Target, UPF0231 protein YacL: MDYEFLRDITGVVKVRMSMGHEVVGHWFNEEVKENLALLDEVEQAAHALKGSERSWQRAGHEYTLWMDGEEVMVRANQLEFAGDEMEEGMNYYDEESLSLCGVEDFLQVVAAYRNFVQQK

Starting binder, an 84-residue miniprotein: DRALRRFFRNMFLIMENFFLQMEKNFFVFMNNVIKEAEKSGDFEEVFERQMKILEKFQRRAYLRFLALLDDLFERYERRIRRRQ

Computed backbone of the complex, before any changes:
Amino acid sequence: MDYEFLRDITGVVKVRMSMGHEVVGHWFNEEVKENLALLDEVEQAAHALKGSERSWQRAGHEYTLWMDGEEVMVRANQLEFAGDEMEEGMNYYDEESLSLCGVEDFLQVVAAYRNFVQQK
Amino acid sequence: DRALRRFFRNMFLIMENFFLQMEKNFFVFMNNVIKEAEKSGDFEEVFERQMKILEKFQRRAYLRFLALLDDLFERYERRIRRRQ
């Protein structure tokens, strides 16, 4: 699982993840938004889950983060498909809706993101 | 076995996500063919153009699906090898 960090033209930190893990990047960009206290909560939950069969989740505005002791899942909070209604000029979906990774890999990204955000 | 249960749970989620995205884009395809053909009157032209667009998005979804599966198999294989 590869990642990169950059600041856009307005100075906002953005995360880009390798293919298949794009939703992890979206979670950082749309839910975390440089809020390191949120990351403290997530890291604390991950440590509490280690070695257990329990799971934990945090629903955001657009993405939900789910974890157990070994795996992390990020899912888009999608509206249910309204298949009985036809609309003029619909756009095709190109949005990633699911990413899965190991907790260890995810926590590495969290640590790298924290360090990048804290740079001058 | 927990490792095996997680593997199949994650496999099912990856497959479910892939088929859901395919289904959504097929609905968009159908909607756009019907609405555009009503305006242009040339059903064959509209169908062929929209089919090429649909194929582009479905291929992208398939590549994401393969990437998720590859990562899942690699993680599972590493866990099994550590038991040997």

The binder's two helices lie across target strands bearing Trp66, Glu71 and Leu100, and an acidic loop that includes Met90, Tyr92, Tyr93 and Asp94. All structures and binding effects here are computed, not measured. Each step makes substitutions in the incumbent, the best binder so far.

## Step 1

Would a variant with Asn17 to Leu, Gln21 to Asn and Arg75 to Ile bind the target better or worse than the incumbent? Worse, by prediction. In helix 1, Leu17 cannot keep the hydrogen bond to target Ser97, and Asn21 makes no steady contact. In helix 2, Ile75 rests against target Glu71, Leu100 and Cys101, but that probably fails to repay the lost salt bridge to Glu71.

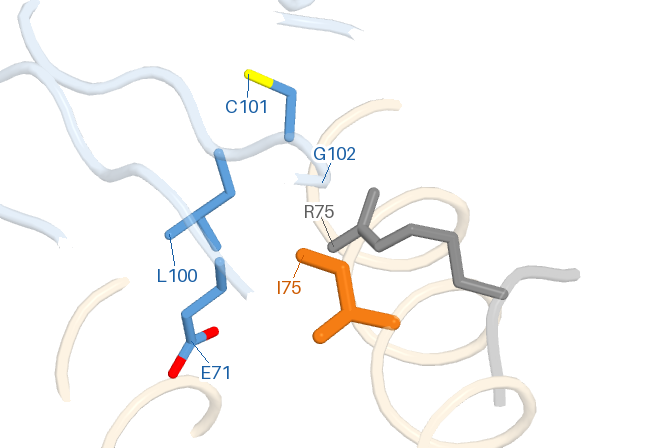
Arg75 to Ile near target Glu71, Leu100 and Cys101, with the old side chain gray, the new orange and the target's residues blue. Only one of the repeated predictions is pictured each time, with dashes for its possible hydrogen bonds; the description keeps to bonds found in a majority of the models.

## Step 2

True or false: Ile14 to Thr, Gln21 to Arg and Phe29 to Trp, all in helix 1, cost binding. True, as modelled. Arg21 gains a salt bridge to target Asp94, but the smaller, polar Thr14 only grazes target Leu100, and Trp29 leaves target Tyr92. The lost nonpolar contact may outweigh the new charge pair.

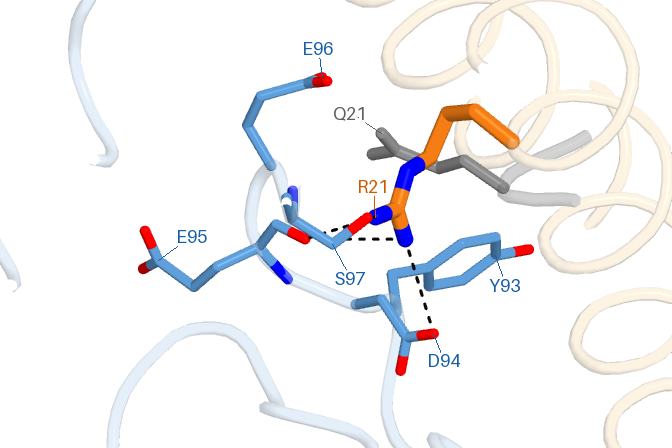
Gln21 to Arg beside target Tyr93, Asp94 and Glu95.

## Step 3

Do Glu16 to Leu, Phe27 to Glu and Val28 to Thr strengthen the hold? No, predicted binding weakens. Leu16 forfeits a salt bridge to the target's Arg75. Glu27 abandons target Phe81, Met86 and Met90, an oily patch ill suited to a charge, while Thr28 loses target Met90 and Tyr93.

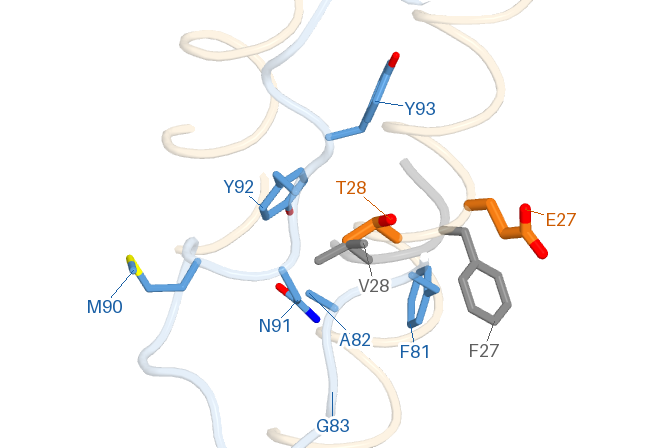
Val28 to Thr and Phe27 to Glu near target Phe81, Met90, Tyr92 and Tyr93.

## Step 4

With Val28 to Thr, Arg64 to Gln and Leu68 to Phe, is the binder tighter or looser? Far looser, by prediction. No reliable bound structure emerges, so the new contacts are unknown. Neutralizing Arg64, which bridges from helix 2 to target Glu22, Asp94 and Glu96, is one plausible cause.

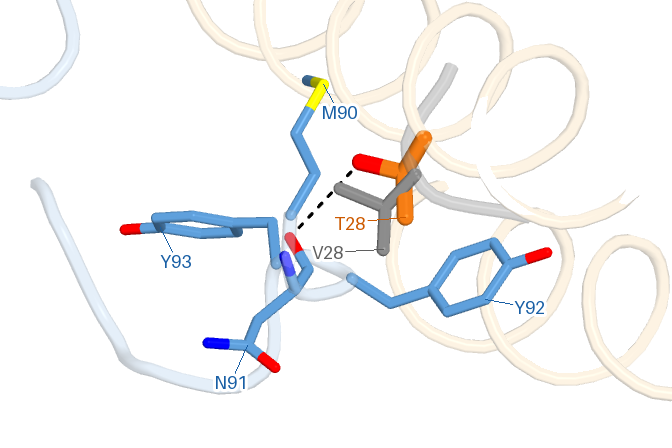
Val28 to Thr with target Met90, Tyr92 and Tyr93.

## Step 5

Is binding preserved, improved or reduced after Asn25 to Arg, Asn32 to Asp and Lys35 to Glu? Roughly preserved in the model, and the incumbent stays. The binder shifts, with Arg25 moving from target Tyr92 and Tyr93 to Phe81. Asp32 and Glu35 lose target Met90 and Glu88, respectively, but new helix 1 contacts with target Leu79 and Phe81 may compensate.

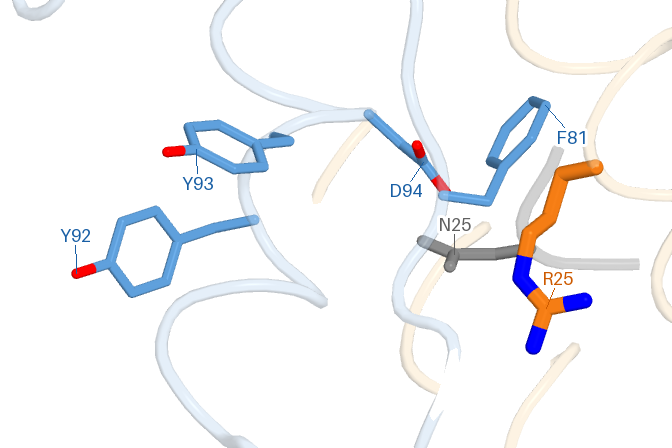
Arg25 in place of Asn25, near target Phe81, Tyr92 and Tyr93.

## Step 6

What is the verdict on Leu13 to Lys, Val28 to Ala and Arg64 to Ala? Detrimental, the prediction says. Lys13 reaches target Trp66 and Met73, but the short Ala28 loses target Tyr93, and Ala64 gives up arginine's salt bridges. As in step 4, positions 28 and 64 change together, so their effects cannot be separated.

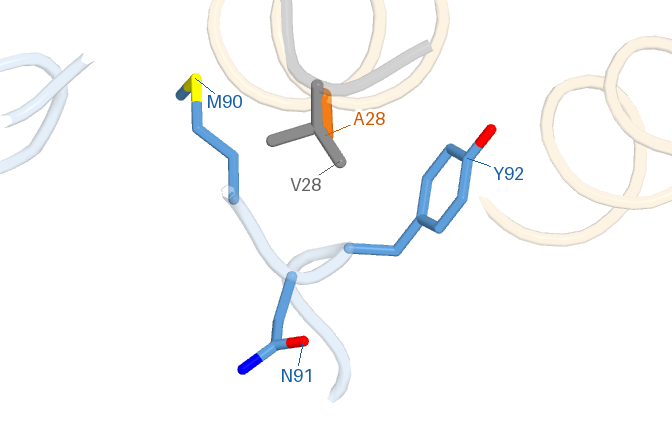
Val28 to Ala near target Met90, Asn91 and Tyr92, with the old binder laid onto the new pose.

## Step 7

Would a variant with Phe7 to Tyr and Lys39 to Arg bind the target better or worse than the incumbent? Better, as computed, and it becomes the new incumbent. Position 7 has no steady target contact before or after. Arg39 keeps the salt bridge to target Glu88 and also lies against it, perhaps helped by its broad guanidinium group. Neither substitution is tested alone.

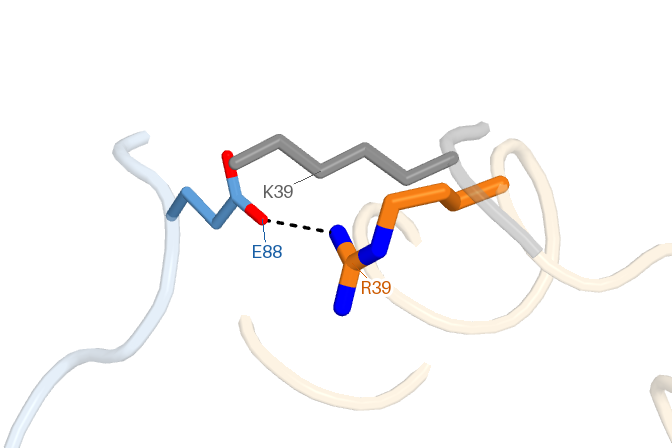
Lys39 to Arg beside target Glu88.

## Step 8

True or false: Gln21 to Leu and Arg75 to Asn cost binding. True, and the predicted loss is large. Leu21 trades a hydrogen bond to the backbone of target Tyr93 for contact with Tyr93, Glu95 and Glu96. The short, neutral Asn75 cannot bridge to target Glu71, and binder Arg6 and Arg9 also lose salt bridges.

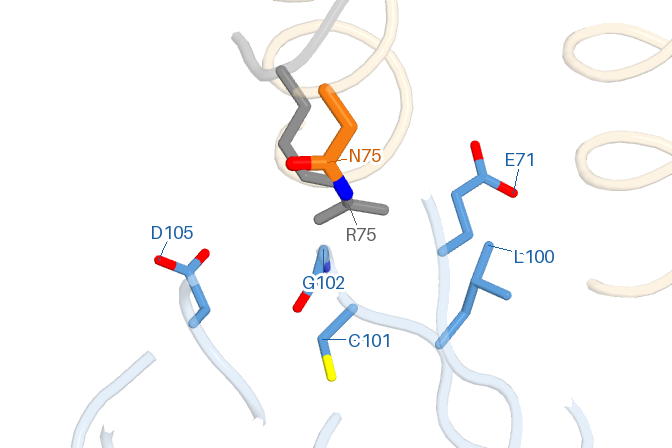
Arg75 to Asn near target Glu71, Cys101 and Gly102.

## Step 9

Do Lys24 to Ser and Arg75 to Lys strengthen the hold? No, modelled binding gets weaker. Ser24, in helix 1, no longer reaches target Tyr93. Lys75 stays positive yet loses the bridge to target Glu71 and only brushes Cys101, suggesting that arginine's reach and shape matter alongside its charge.

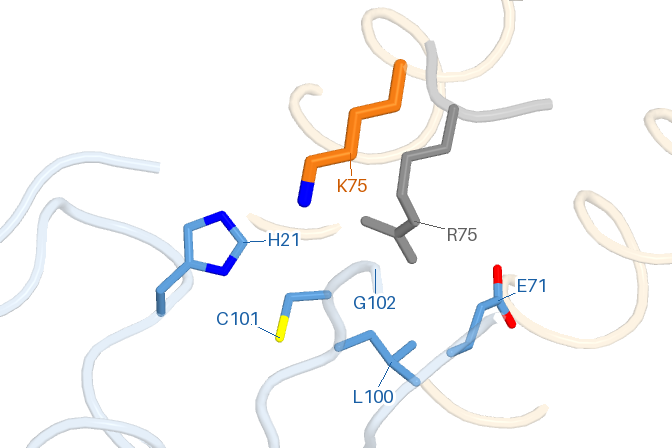
Arg75 to Lys near target His21, Glu71 and Cys101.

## Step 10

With Arg75 to Asn and Arg83 to Lys, is the binder tighter or looser? Looser, by prediction. At the end of helix 2, Lys83 gives up only a glancing contact with target Glu70. Asn75 is the likelier cause, again losing the bridge to target Glu71, while binder Asn10 and Ile14 slip off target Leu100.

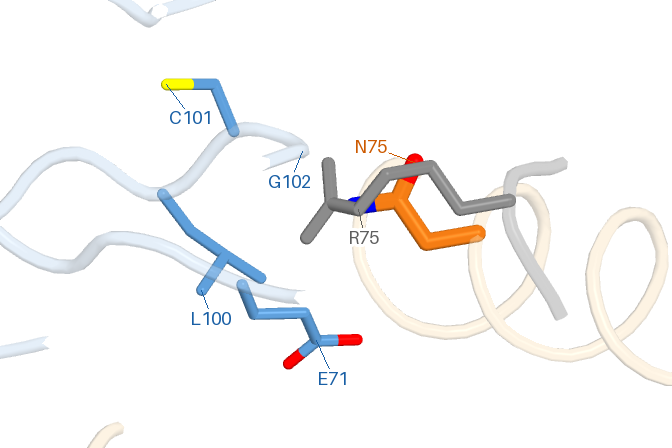
Arg75 to Asn near target Glu71, Leu100 and Cys101.

## Step 11

Is binding preserved, improved or reduced after Arg2 to Asn and Arg60 to Tyr? Reduced, as computed. At the start of helix 1, Asn2 replaces a salt bridge to target Glu53 with a hydrogen bond. In helix 2, Tyr60 loses the bridge to target Asp94. Both acids probably prefer a positive partner.

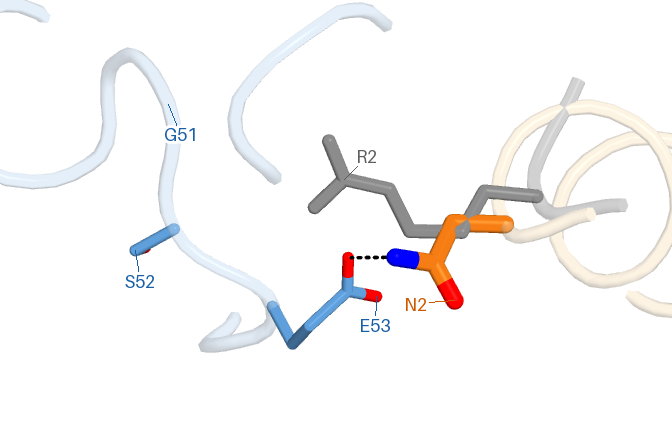
Arg2 to Asn beside target Ser52 and Glu53.

## Step 12

What is the verdict on Asn31 to Met and Arg39 to Tyr? Detrimental to predicted binding. Met31 still touches target Met90 but loses Met86 and, lacking an amide side chain, the hydrogen bond to Glu87's backbone. Uncharged Tyr39 leaves target Glu88. Either loss could contribute.

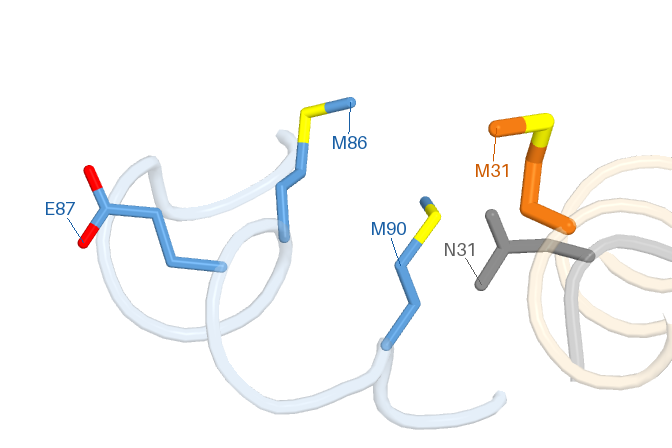
Asn31 to Met near target Met86, Glu87 and Met90.

## Step 13

Would a variant with Lys24 to Ala, Arg39 to Tyr and Arg75 to Ser bind the target better or worse than the incumbent? Far worse, in the model. Ala24 loses target Tyr93, Tyr39 loses target Glu88, and Ser75 offers target Glu71 a hydrogen bond in place of a salt bridge. Removing so much positive charge probably suits this acidic surface poorly.

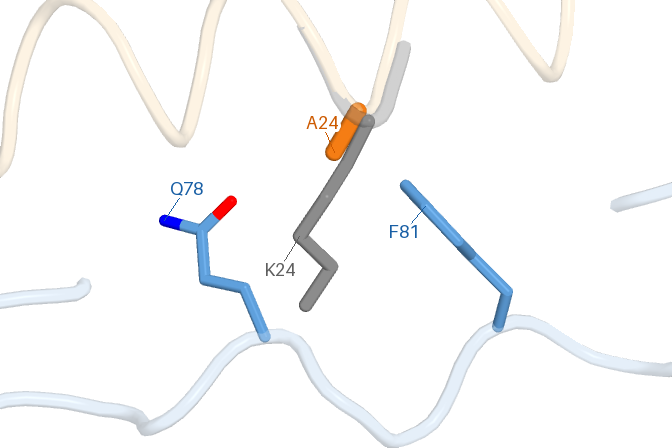
Lys24 to Ala near target Gln78 and Phe81, with the old binder laid onto the new pose.

## Step 14

True or false: Lys24 to Arg, Gln50 to His and Leu68 to Gln cost binding. False; predicted binding improves, making this the incumbent. Gln68 keeps leucine's contact with target Gly20, and its amide adds hydrogen bonds to the backbones of target Gly20 and Leu98. That may explain the gain, though it is not isolated. Arg24 leaves target Tyr93 and His50 loses the hydrogen bond to target Tyr92, each touching the loop only lightly, while binder Gln21 and Asn25 find new backbone partners there.

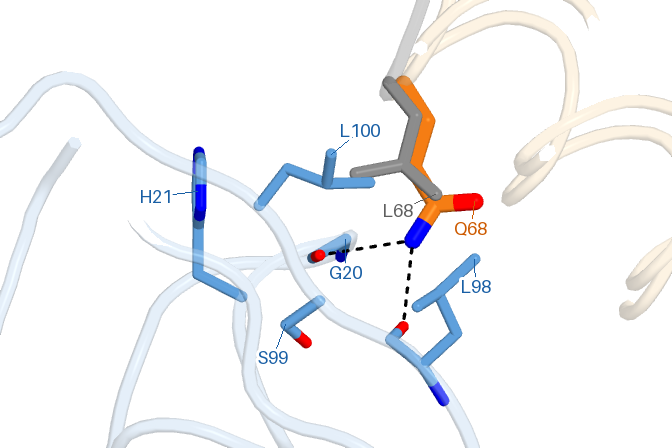
Leu68 to Gln near target Gly20, His21 and Leu98.

## Step 15

Do Gln21 to Thr and Asn25 to Gln strengthen the hold? No, computed binding stays roughly where it was, and the incumbent remains. Thr21 drops hydrogen bonds to target Asp94 and Glu95, suggesting they are dispensable. Gln25 stays against target Tyr93, moving its backbone hydrogen bond there from Asp94.

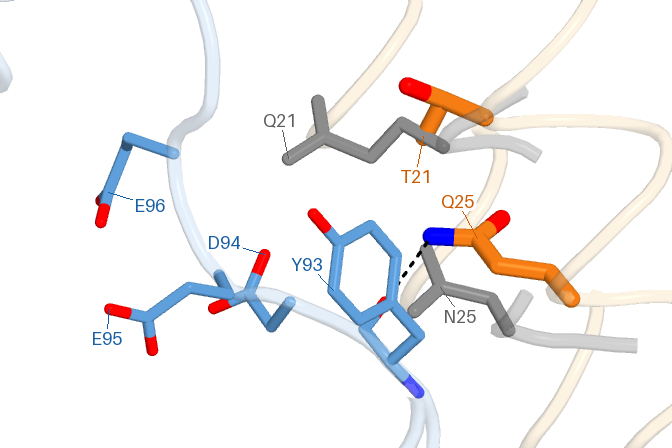
Asn25 to Gln and Gln21 to Thr near target Tyr93, Asp94 and Glu95.

## Step 16

With Leu13 to Ile and Asn17 to His, is the binder tighter or looser? Looser, by prediction. Ile13 settles against target Met73, and His17 keeps its hold on target Ser97 and Leu98, so local contacts do not explain the drop. Further along helix 1, binder Gln21, Asn25 and Phe29 lose loop contacts.

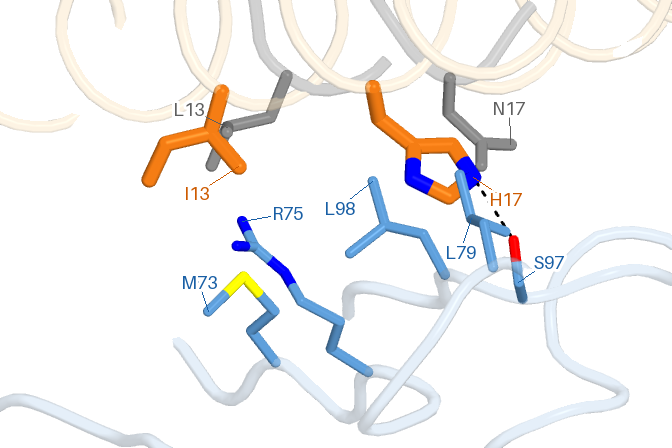
Asn17 to His and Leu13 to Ile near target Met73, Ser97 and Leu98.

## What the target wants

The best design comes from step 14 and carries Tyr7, Arg24, Arg39, His50 and Gln68. It is predicted to bind far better than the start, with a confidently modelled interface.

Its sequence: DRALRRYFRNMFLIMENFFLQMERNFFVFMNNVIKEAERSGDFEEVFERHMKILEKFQRRAYLRFLAQLDDLFERYERRIRRRQ

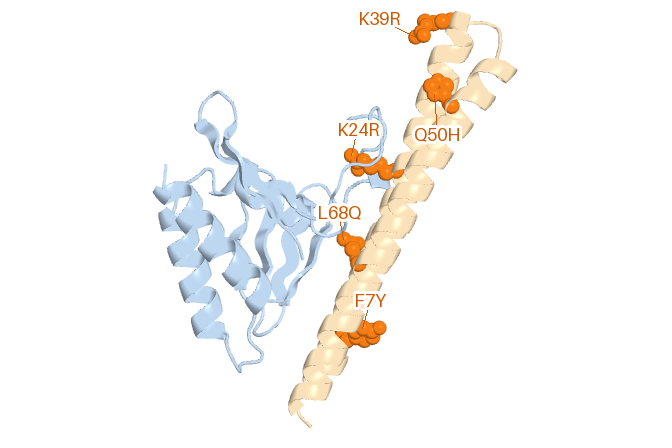
The final complex, with the target pale blue, the binder pale orange and side chains that differ from the start as orange spheres.

The predictions favor arginines facing the target's acids: binder Arg75 and Arg79 at target Glu71, Arg60 and Arg64 at Asp94 and Glu96, and Arg2, Arg6 and Arg9 along Glu53, Asp68 and Glu70. Every variant replacing binder Arg75 fares worse, even with lysine, though always alongside other substitutions.

They also favor nonpolar side chains, with binder Ile14 on target Leu100, Phe27 and Val28 on Met90, and Phe29 and Phe57 on Tyr93. Amides suit binder position 17, facing target Ser97, and position 68, facing exposed target backbone. Binder position 25 appears more tolerant.

On these predictions, avoid neutralizing the interface arginines, shrinking binder position 24 or 28, or putting polar side chains on the target's nonpolar patches.